Biochemist: How does a nanobody grip a largely helical surface where greasy side chains lie among lysines and arginines? It has to cover the former without stranding the charges of the latter. The target is a DUF1858 domain-containing protein from Lactobacillales, possibly just one domain of it.

Target sequence: MIQIKATTSVYDLVQAYPEIREIMVGIGFTKIAEPGMLNSVGRFVDLTKGARLMGIPFSTIQEAFAQAGYEVITDDK

Starting nanobody: QVQLVESGGGLVQAGGSLRLSCAASERTGIIFGMGWFRQAPGKEREFVAAIDLEDGETDYADSVKGRFTISRDNNKNTISLQMNSLKPEDTAVYYCAAGVFDRSASRFTLLAHWGQGTQVTVSS

Structure prediction before any mutation:
């Protein structure tokens, strides 16, 4: 599985792995697909913060990413 | 909505320092992050630095790491960008930006708001 950090910005994740955009849309982050949103809002949010702000359980994010071959790594802040 | 006011731009020689400031003047939602972007002539707007207004975590573009420092004031709606060891390639219009989560309009959306920009010119 490919390891990604939960604290990496959504912008940086999608730049490294473009399919992550569609994974995030499938979880409920539908705004990330709109023009310009990735290079703006995506710079201010990571998977941890996005989950908290949008009320999505982090385990849901971890499961969706694992299904696609990504292991979401968390660390102590 | 949220209005952002930048200040502190100007002309400086290479190797010099500048400090930019940005204040948010309205609050109709939760500002969860603020940061700086820049745009040089003929180039796309690029990310410079961001700070999480809830936990204070920062992020920087690789091109500015170790030279620029983003910080926030005790007034949570004001941020600064300390720019040291400036290079001619840092010349750009610097825009303050804010990430806003709006719950008050019965829409749970994440938005970006932009300032008017302040010119930074670094001469060789």
């Amino acid at each position: 599985m490919i390891q990604i950090k939960a604290t990496t910005s959504v912008y940086d994740l999608v730049q490294a792995y473009p399919e992550i955009r569609e994974i995030m849309v499938g979880i409920g982050f539908t705004k990330i697909a709109e023009p310009g949103m990735l290079n703006s809002v995506g710079r201010f949010v990571d998977l941890t913060k996005g989950a908290r702000l949008m009320g999505i359980p982090f385990s849901t994010i971890q499961e969706a990413f694992a299904q696609a071959g990504y292991e979401v790594i968390t660390d102590d802040k | 909505q949220v209005q952002l006011v930048e200040s502190g731009g100007g002309l400086v020689q290479a190797g010099g320092s500048l400090r930019l400031s940005c204040a948010a003047s309205e609050r109709t939602g939760i500002i969860f992050g603020m940061g700086w972007f820049r745009q040089a002539p003929g180039k796309e707007r690029e990310f410079v630095a961001a700070i999480d207004l809830e936990d204070g975590e920062t992020d920087y573009a690789d091109s500015v790491k170790g030279r620029f420092t983003i910080s926030r004031d005790n007034n949570k709606n004001t941020i600064s960008l300390q720019m040291n060891s400036l290079k001619p390639e840092d010349t750009a219009v610097y825009y303050c930006a804010a990430g806003v989560f709006d719950r008050s309009a019965s829409r749970f959306t994440l938005l970006a708001h932009w300032g008017q920009g302040t010119q930074v010119t670094v001469s060789s």

Structural biologist: All the structures and outcomes here come from prediction, not measurement. Numbering runs sequentially along each chain, without an antibody scheme. At the start, the binder's Phe32 in CDR1 rests against target Phe44 and Leu53, while CDR2's Asp52 and Glu54 pair with target Lys49 and Arg52. CDR3 and the framework supply further contacts.

Biochemist: What does the binder mutation Asp55Asn do in CDR2?

Structural biologist: It is predicted to be tolerated, with no gain. Asp55 has no consistent partner on the target, and the neutral variant cannot be placed reliably. The starting design remains the running best.

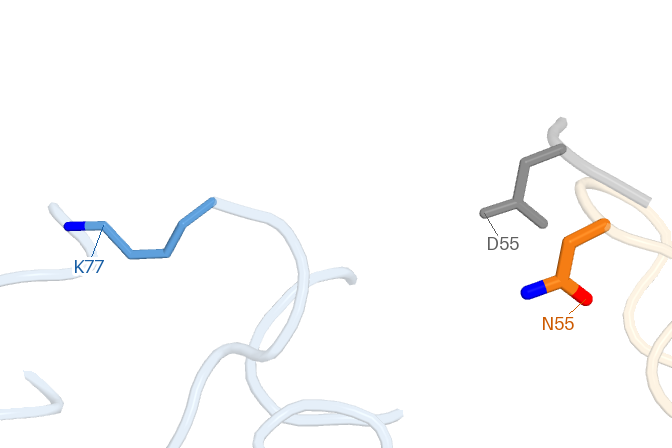
Asp55Asn is shown with target Lys77, with the old side chain gray, the new one orange and the target's residues blue. These views use one predicted model apiece and draw its polar contacts as dashes; the text counts only contacts that most of the models share.

Biochemist: And Glu57Leu, in the same loop?

Structural biologist: It performs about the same in silico and is not kept. Glu57 makes no lasting target contact in this design, and the leucine variant's placement is uncertain.

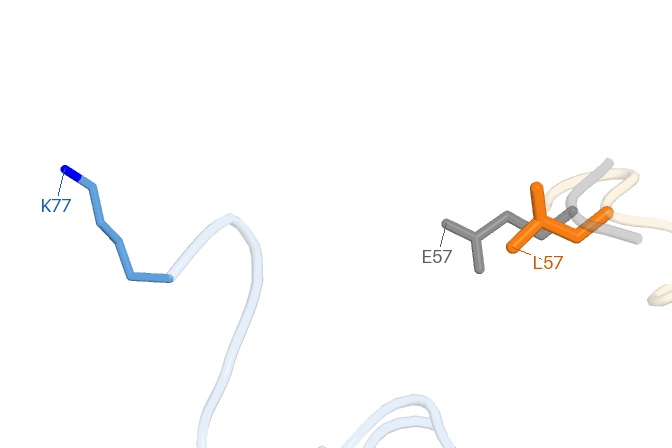
Glu57Leu is shown with target Lys77.

Biochemist: What about Phe108Arg in CDR3?

Structural biologist: That outperforms the start in silico and becomes the running best. The phenylalanine only grazes target Met54, whereas arginine lies against it. Its long, flexible chain may follow the methionine more easily than a rigid ring can.

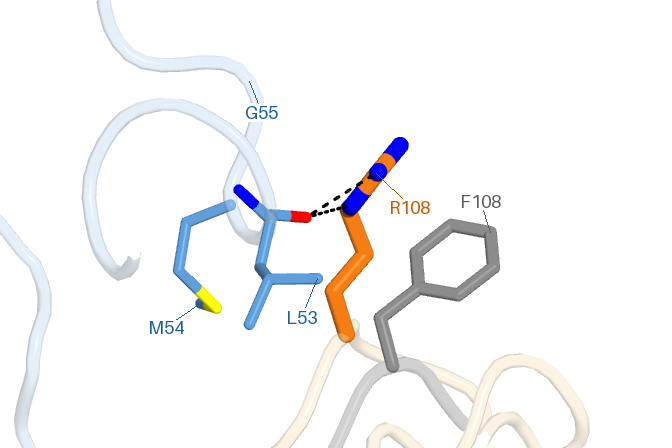
Phe108Arg is shown with target Leu53, Met54 and Gly55.

Biochemist: Next door, Thr109Tyr?

Structural biologist: The prediction is neutral. Tyrosine turns a glancing contact with target Lys31 into a fuller one, but the extra contact brings no advantage, so threonine stays.

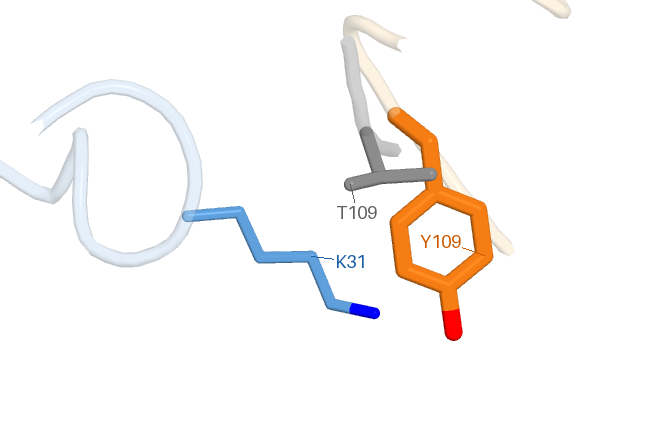
Thr109Tyr is shown with target Lys31.

Biochemist: How does Leu110Val fare?

Structural biologist: It is predicted to be tolerated, though not adopted. Leucine touches target Val41, Leu53 and Met54. The shorter valine keeps Val41 but trades the others for target Lys31, Ile32 and Met37, while binder Phe32 also reaches Val41. The rearrangement seems to be an even exchange.

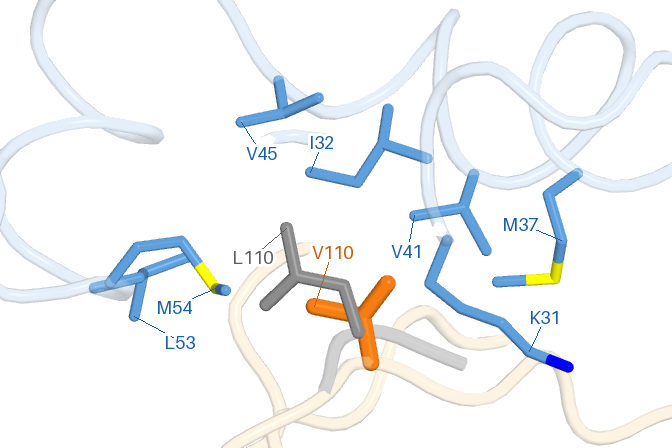
Leu110Val is shown with target Lys31, Ile32, Met37, Val41, Val45, Leu53 and Met54.

Biochemist: Still in CDR3, what comes of Phe101Pro?

Structural biologist: Little changes in silico, and the running best stands. Proline gives up the ring's contact with target Leu53 and finds no regular replacement, which suggests that the ring contributes little overall.

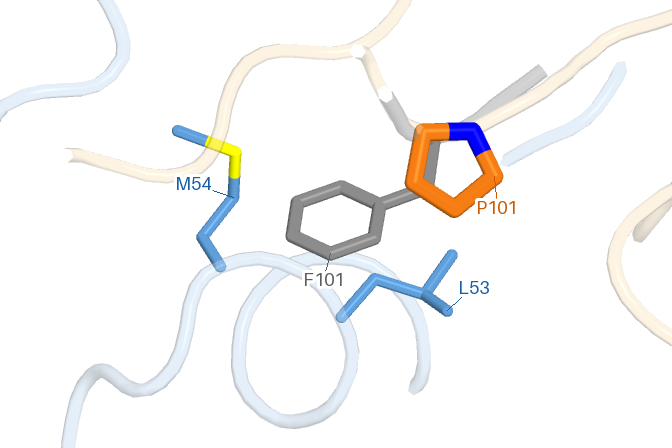
Phe101Pro is shown with target Leu53 and Met54.

Biochemist: And Gly99Tyr?

Structural biologist: It underperforms in silico and is dropped. Binder Gly99 just brushes target Phe44, and with tyrosine the complex has no dependable arrangement. There may be too little room for a ring, or the loop may need glycine's backbone freedom.

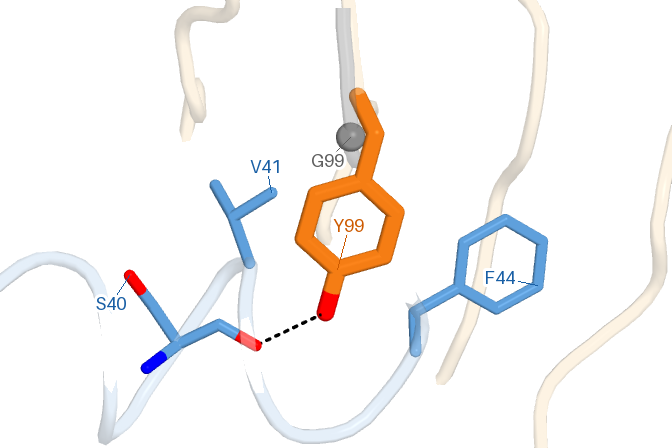
Gly99Tyr is shown with target Ser40, Val41 and Phe44.

Biochemist: What happens with Leu111Ile?

Structural biologist: This step is predicted to make no real difference. Both isomers only skim target Met37 and Val41, so moving the branch point leaves the interface much as it was. Leucine stays.

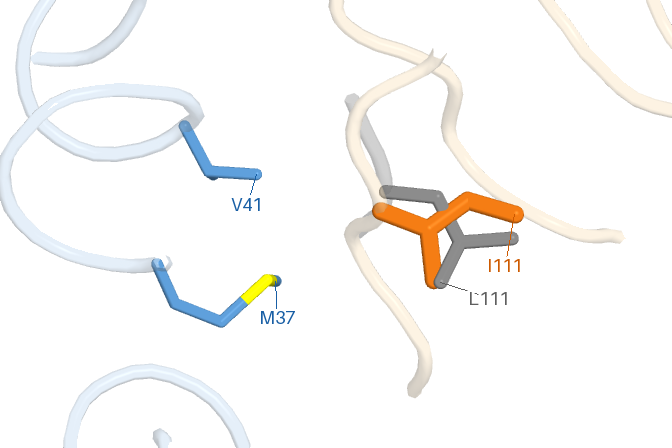
Leu111Ile is shown with target Met37 and Val41.

Biochemist: Over in CDR1, Phe32Glu?

Structural biologist: It is predicted to be severely damaging and is rejected. In the running best, the ring sits against target Phe44, Lys49 and Leu53. The glutamate variant has no reliable placement. Despite the nearby lysine, putting a carboxylate among those nonpolar groups probably costs both packing and hydration.

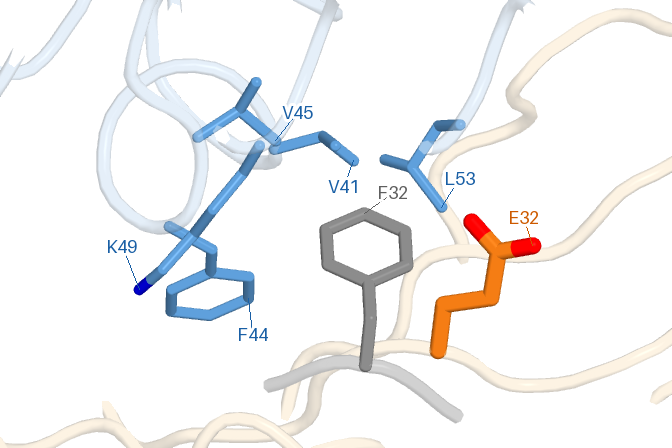
Phe32Glu is shown with target Val41, Phe44, Val45, Lys49 and Leu53.

Biochemist: What about Phe32Tyr/Glu54Trp/Phe101Trp together?

Structural biologist: The combination underperforms badly in silico and is set aside. It alters Phe32's contact surface, removes the acid that pairs with target Arg52, and enlarges the ring beside target Leu53. No trustworthy arrangement emerges, and the blame cannot be assigned to any one mutation.

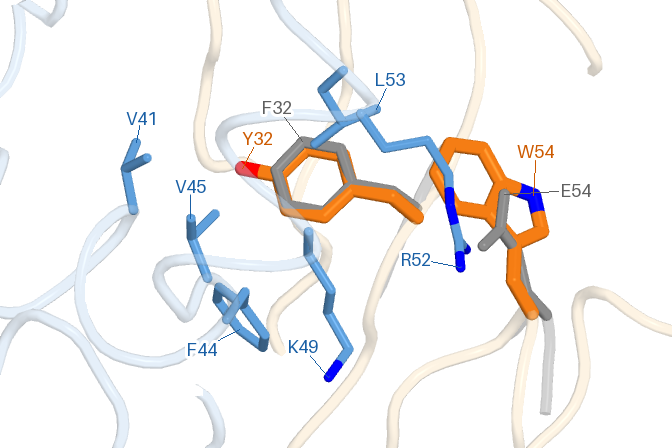
Phe32Tyr and Glu54Trp are shown with target Val41, Phe44, Val45, Lys49, Arg52 and Leu53.

Biochemist: And Phe32Trp alone?

Structural biologist: That is predicted to be damaging, so phenylalanine stays. With tryptophan, it is unclear how the binder sits. Aromatic character alone seems insufficient: the space by target Phe44 and Leu53 may fit a phenyl ring better than a broader indole.

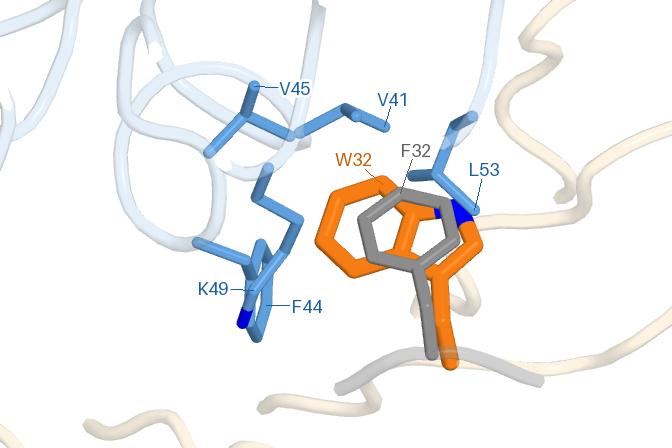
Phe32Trp is shown with target Val41, Phe44, Val45, Lys49 and Leu53.

Biochemist: Back in CDR3, how does Ser104Glu/Leu111Asn/Ala112Ile do?

Structural biologist: It outperforms the running best in silico, and all three mutations carry forward. Ala112 only grazes target Ser40 and Val41, whereas isoleucine settles against both and reaches Phe44. Asn111 stays in light contact with target Met37 and Val41, adding a touch on Lys31. Glu104, like the serine, has no stable partner. Binder Phe32 also gains a backbone hydrogen bond to target Lys49. Fuller packing at 112 is a plausible cause, but no variant isolates it.

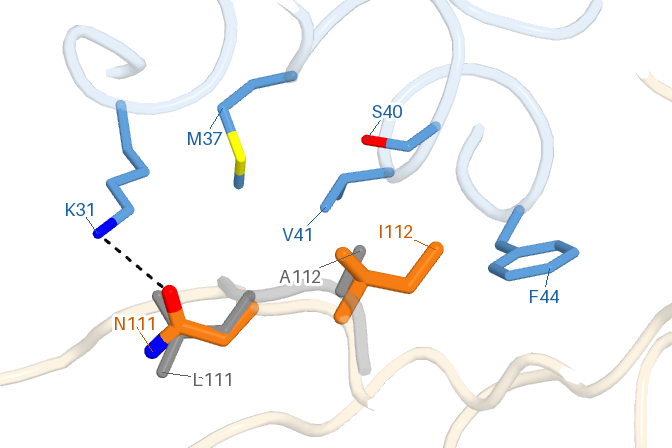
Ala112Ile and Leu111Asn are shown with target Lys31, Met37, Ser40, Val41 and Phe44.

Biochemist: On that background, Phe101Val?

Structural biologist: Valine is predicted to be advantageous and joins the running best. It keeps the contact with target Leu53 using less bulk, which may let its neighbors resettle. Binder Phe32 gains target Val45 while losing its packing and hydrogen bond with Lys49, and binder Glu57 now pairs with that lysine. Thr109 presses on target Lys31, and binder Asp59 no longer lies near the like-charged target Asp12. Proline, which lost Leu53, gave no such gain in the earlier design.

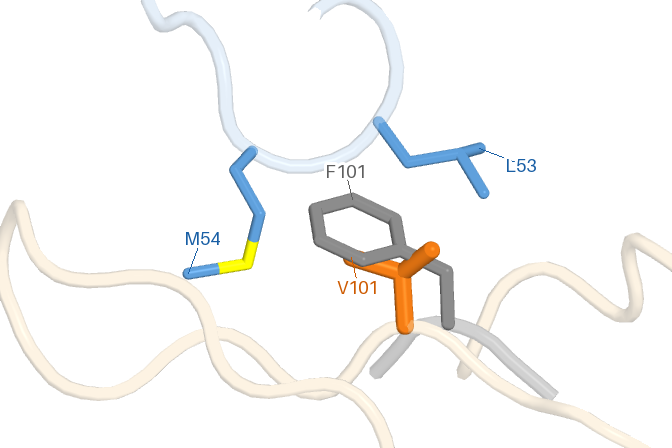
Phe101Val is shown with target Leu53 and Met54.

Biochemist: What does the reversion Arg108Phe do?

Structural biologist: It underperforms in silico, so arginine stays. Both residues lie against target Met54 here, but arginine also donates a hydrogen bond to the backbone of target Leu53, which phenylalanine cannot do. Binder Thr109 loses its packing with Lys31 too. This suggests that arginine offers more than nonpolar surface.

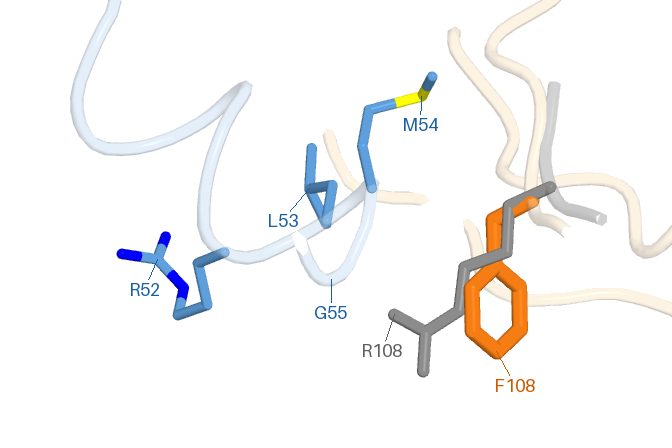
Arg108Phe is shown with target Arg52, Leu53, Met54 and Gly55.

Biochemist: And Thr109Gln?

Structural biologist: Glutamine is predicted to be tolerated, without improving on the running best. It swaps threonine's close contact with target Lys31 for light touches on Thr30, Lys31 and Met54. Threonine is retained.

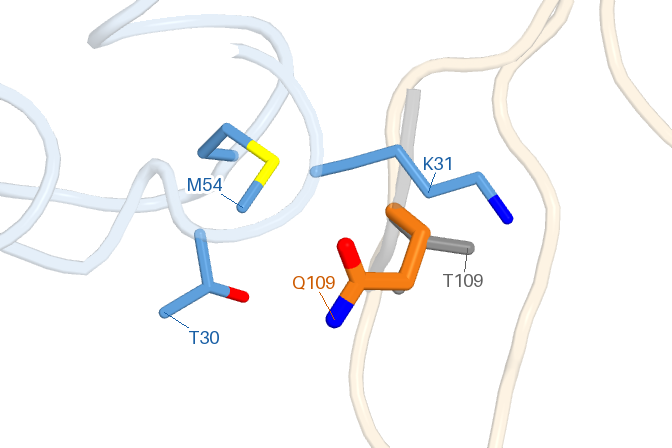
Thr109Gln is shown with target Thr30, Lys31 and Met54.

Biochemist: What about Gly99Gln?

Structural biologist: The prediction is that it is damaging, and it is discarded. Glutamine makes fuller contact with target Phe44 than glycine does, and binder Leu110 gains target Phe29, but binder Phe32 loses Phe44. The new side chain appears to disturb a better existing fit.

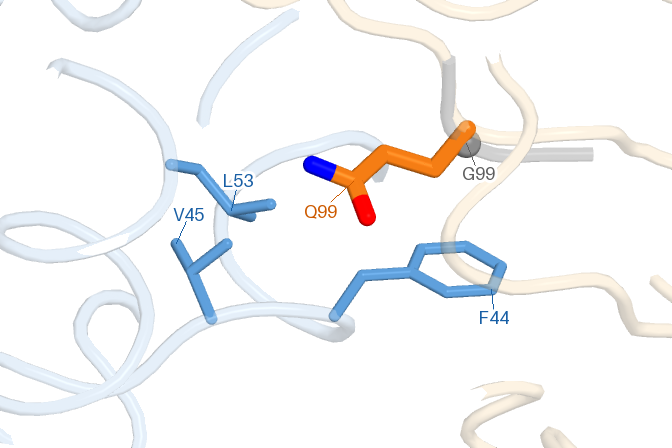
Gly99Gln is shown with target Phe44, Val45 and Leu53.

Biochemist: How does Thr109Val compare?

Structural biologist: It outperforms the running best in silico and takes its place. Valine has threonine's shape, with a methyl replacing the hydroxyl, and still rests on target Lys31. Binder Glu104 now forms a salt bridge with that lysine, although Leu110 loses target Val41. A compact nonpolar group may suit the lysine's hydrocarbon stem while leaving its charged tip available. Neither the larger tyrosine nor glutamine brought a gain.

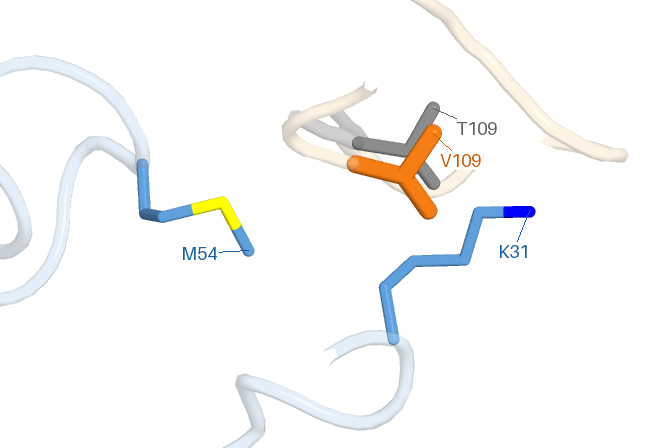
Thr109Val is shown with target Lys31 and Met54.

Biochemist: And Phe32Val/Arg108Ile/Ile112Tyr?

Structural biologist: That set is predicted to be heavily damaging and is not kept. It shrinks the side chain against target Phe44, Val45 and Leu53, removes arginine's hydrogen bond to the Leu53 backbone, and puts a large ring where isoleucine meets Ser40, Val41 and Phe44. The complex cannot be modelled with confidence, and any of these changes could contribute.

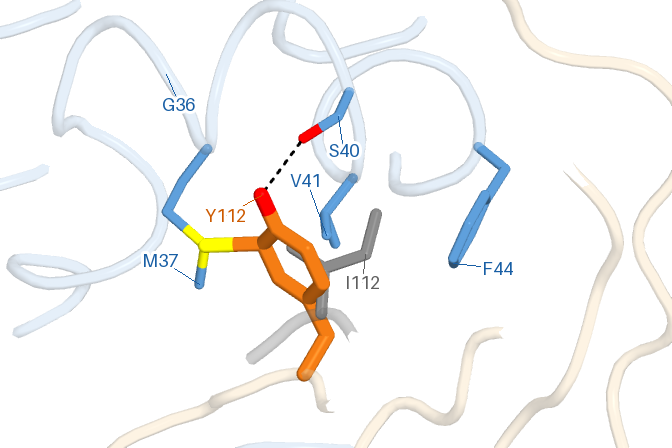
Ile112Tyr is shown with target Gly36, Met37, Ser40, Val41 and Phe44.

Biochemist: What does Gly99Phe give?

Structural biologist: It underperforms in silico, and glycine stays. The new ring meets target Phe44, while binder Leu110 gains Val45 and Ile112 gains Met37. However, framework Phe37 loses target Phe44, Ile112 loses Ser40, and Glu57 loses its salt bridge with Lys49. As with tyrosine and glutamine, the likely trouble is a side chain where the interface or loop fits best without one.

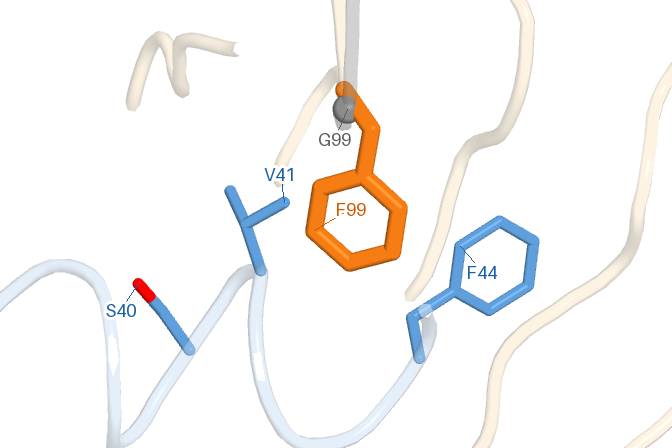
Gly99Phe is shown with target Ser40, Val41 and Phe44.

Biochemist: Which design is best overall, then?

Structural biologist: The one carrying Phe101Val/Ser104Glu/Phe108Arg/Thr109Val/Leu111Asn/Ala112Ile, all in CDR3. It far outperforms the start in silico, although its predicted interface is only moderately confident.

Final nanobody: QVQLVESGGGLVQAGGSLRLSCAASERTGIIFGMGWFRQAPGKEREFVAAIDLEDGETDYADSVKGRFTISRDNNKNTISLQMNSLKPEDTAVYYCAAGVVDREASRRVLNIHWGQGTQVTVSS

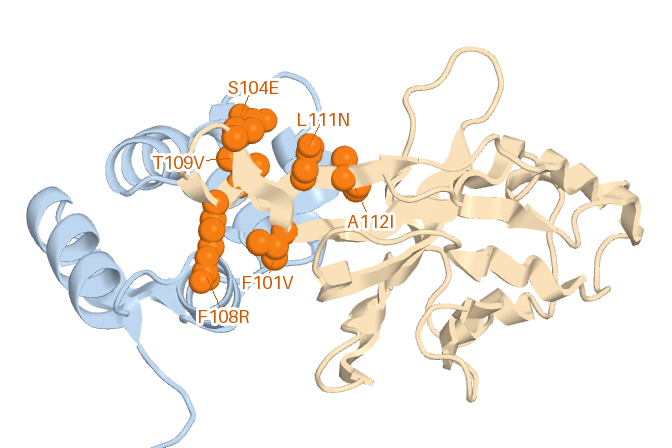
The whole final complex is shown with the target pale blue, the binder pale orange and the side chains that differ from the start as orange spheres.

Biochemist: So what does this target want from a binder?

Structural biologist: The predictions favor a closely fitted nonpolar center around target Phe44 and Leu53. On the binder, that means phenylalanine at 32, glycine at 99 and a compact valine at 101. Ile112 covers target Ser40, Val41 and Phe44, though its benefit is seen only in combination, and Leu110 covers Leu53 and Met54. The framework helps, with Phe37, Phe47 and Trp114 along the target stretch from Ser40 to Phe44, and Arg45 making a backbone hydrogen bond to target Asn39.

Around that center, they favor arginine at 108, lying along target Met54 and bonding to the Leu53 backbone, and valine at 109 against Lys31. In the final model, acids meet the target's positive charges: Asp52 and Glu57 with Lys49, Glu54 with Arg52, and Glu104 with Lys31. None of these salt bridges is tested alone once formed.

The changes to avoid are a charge or a larger ring at binder position 32, bulk at 99, and phenylalanine in place of Arg108. Added contact is no guarantee of a predicted gain, especially when it displaces the residues already resting on target Phe44.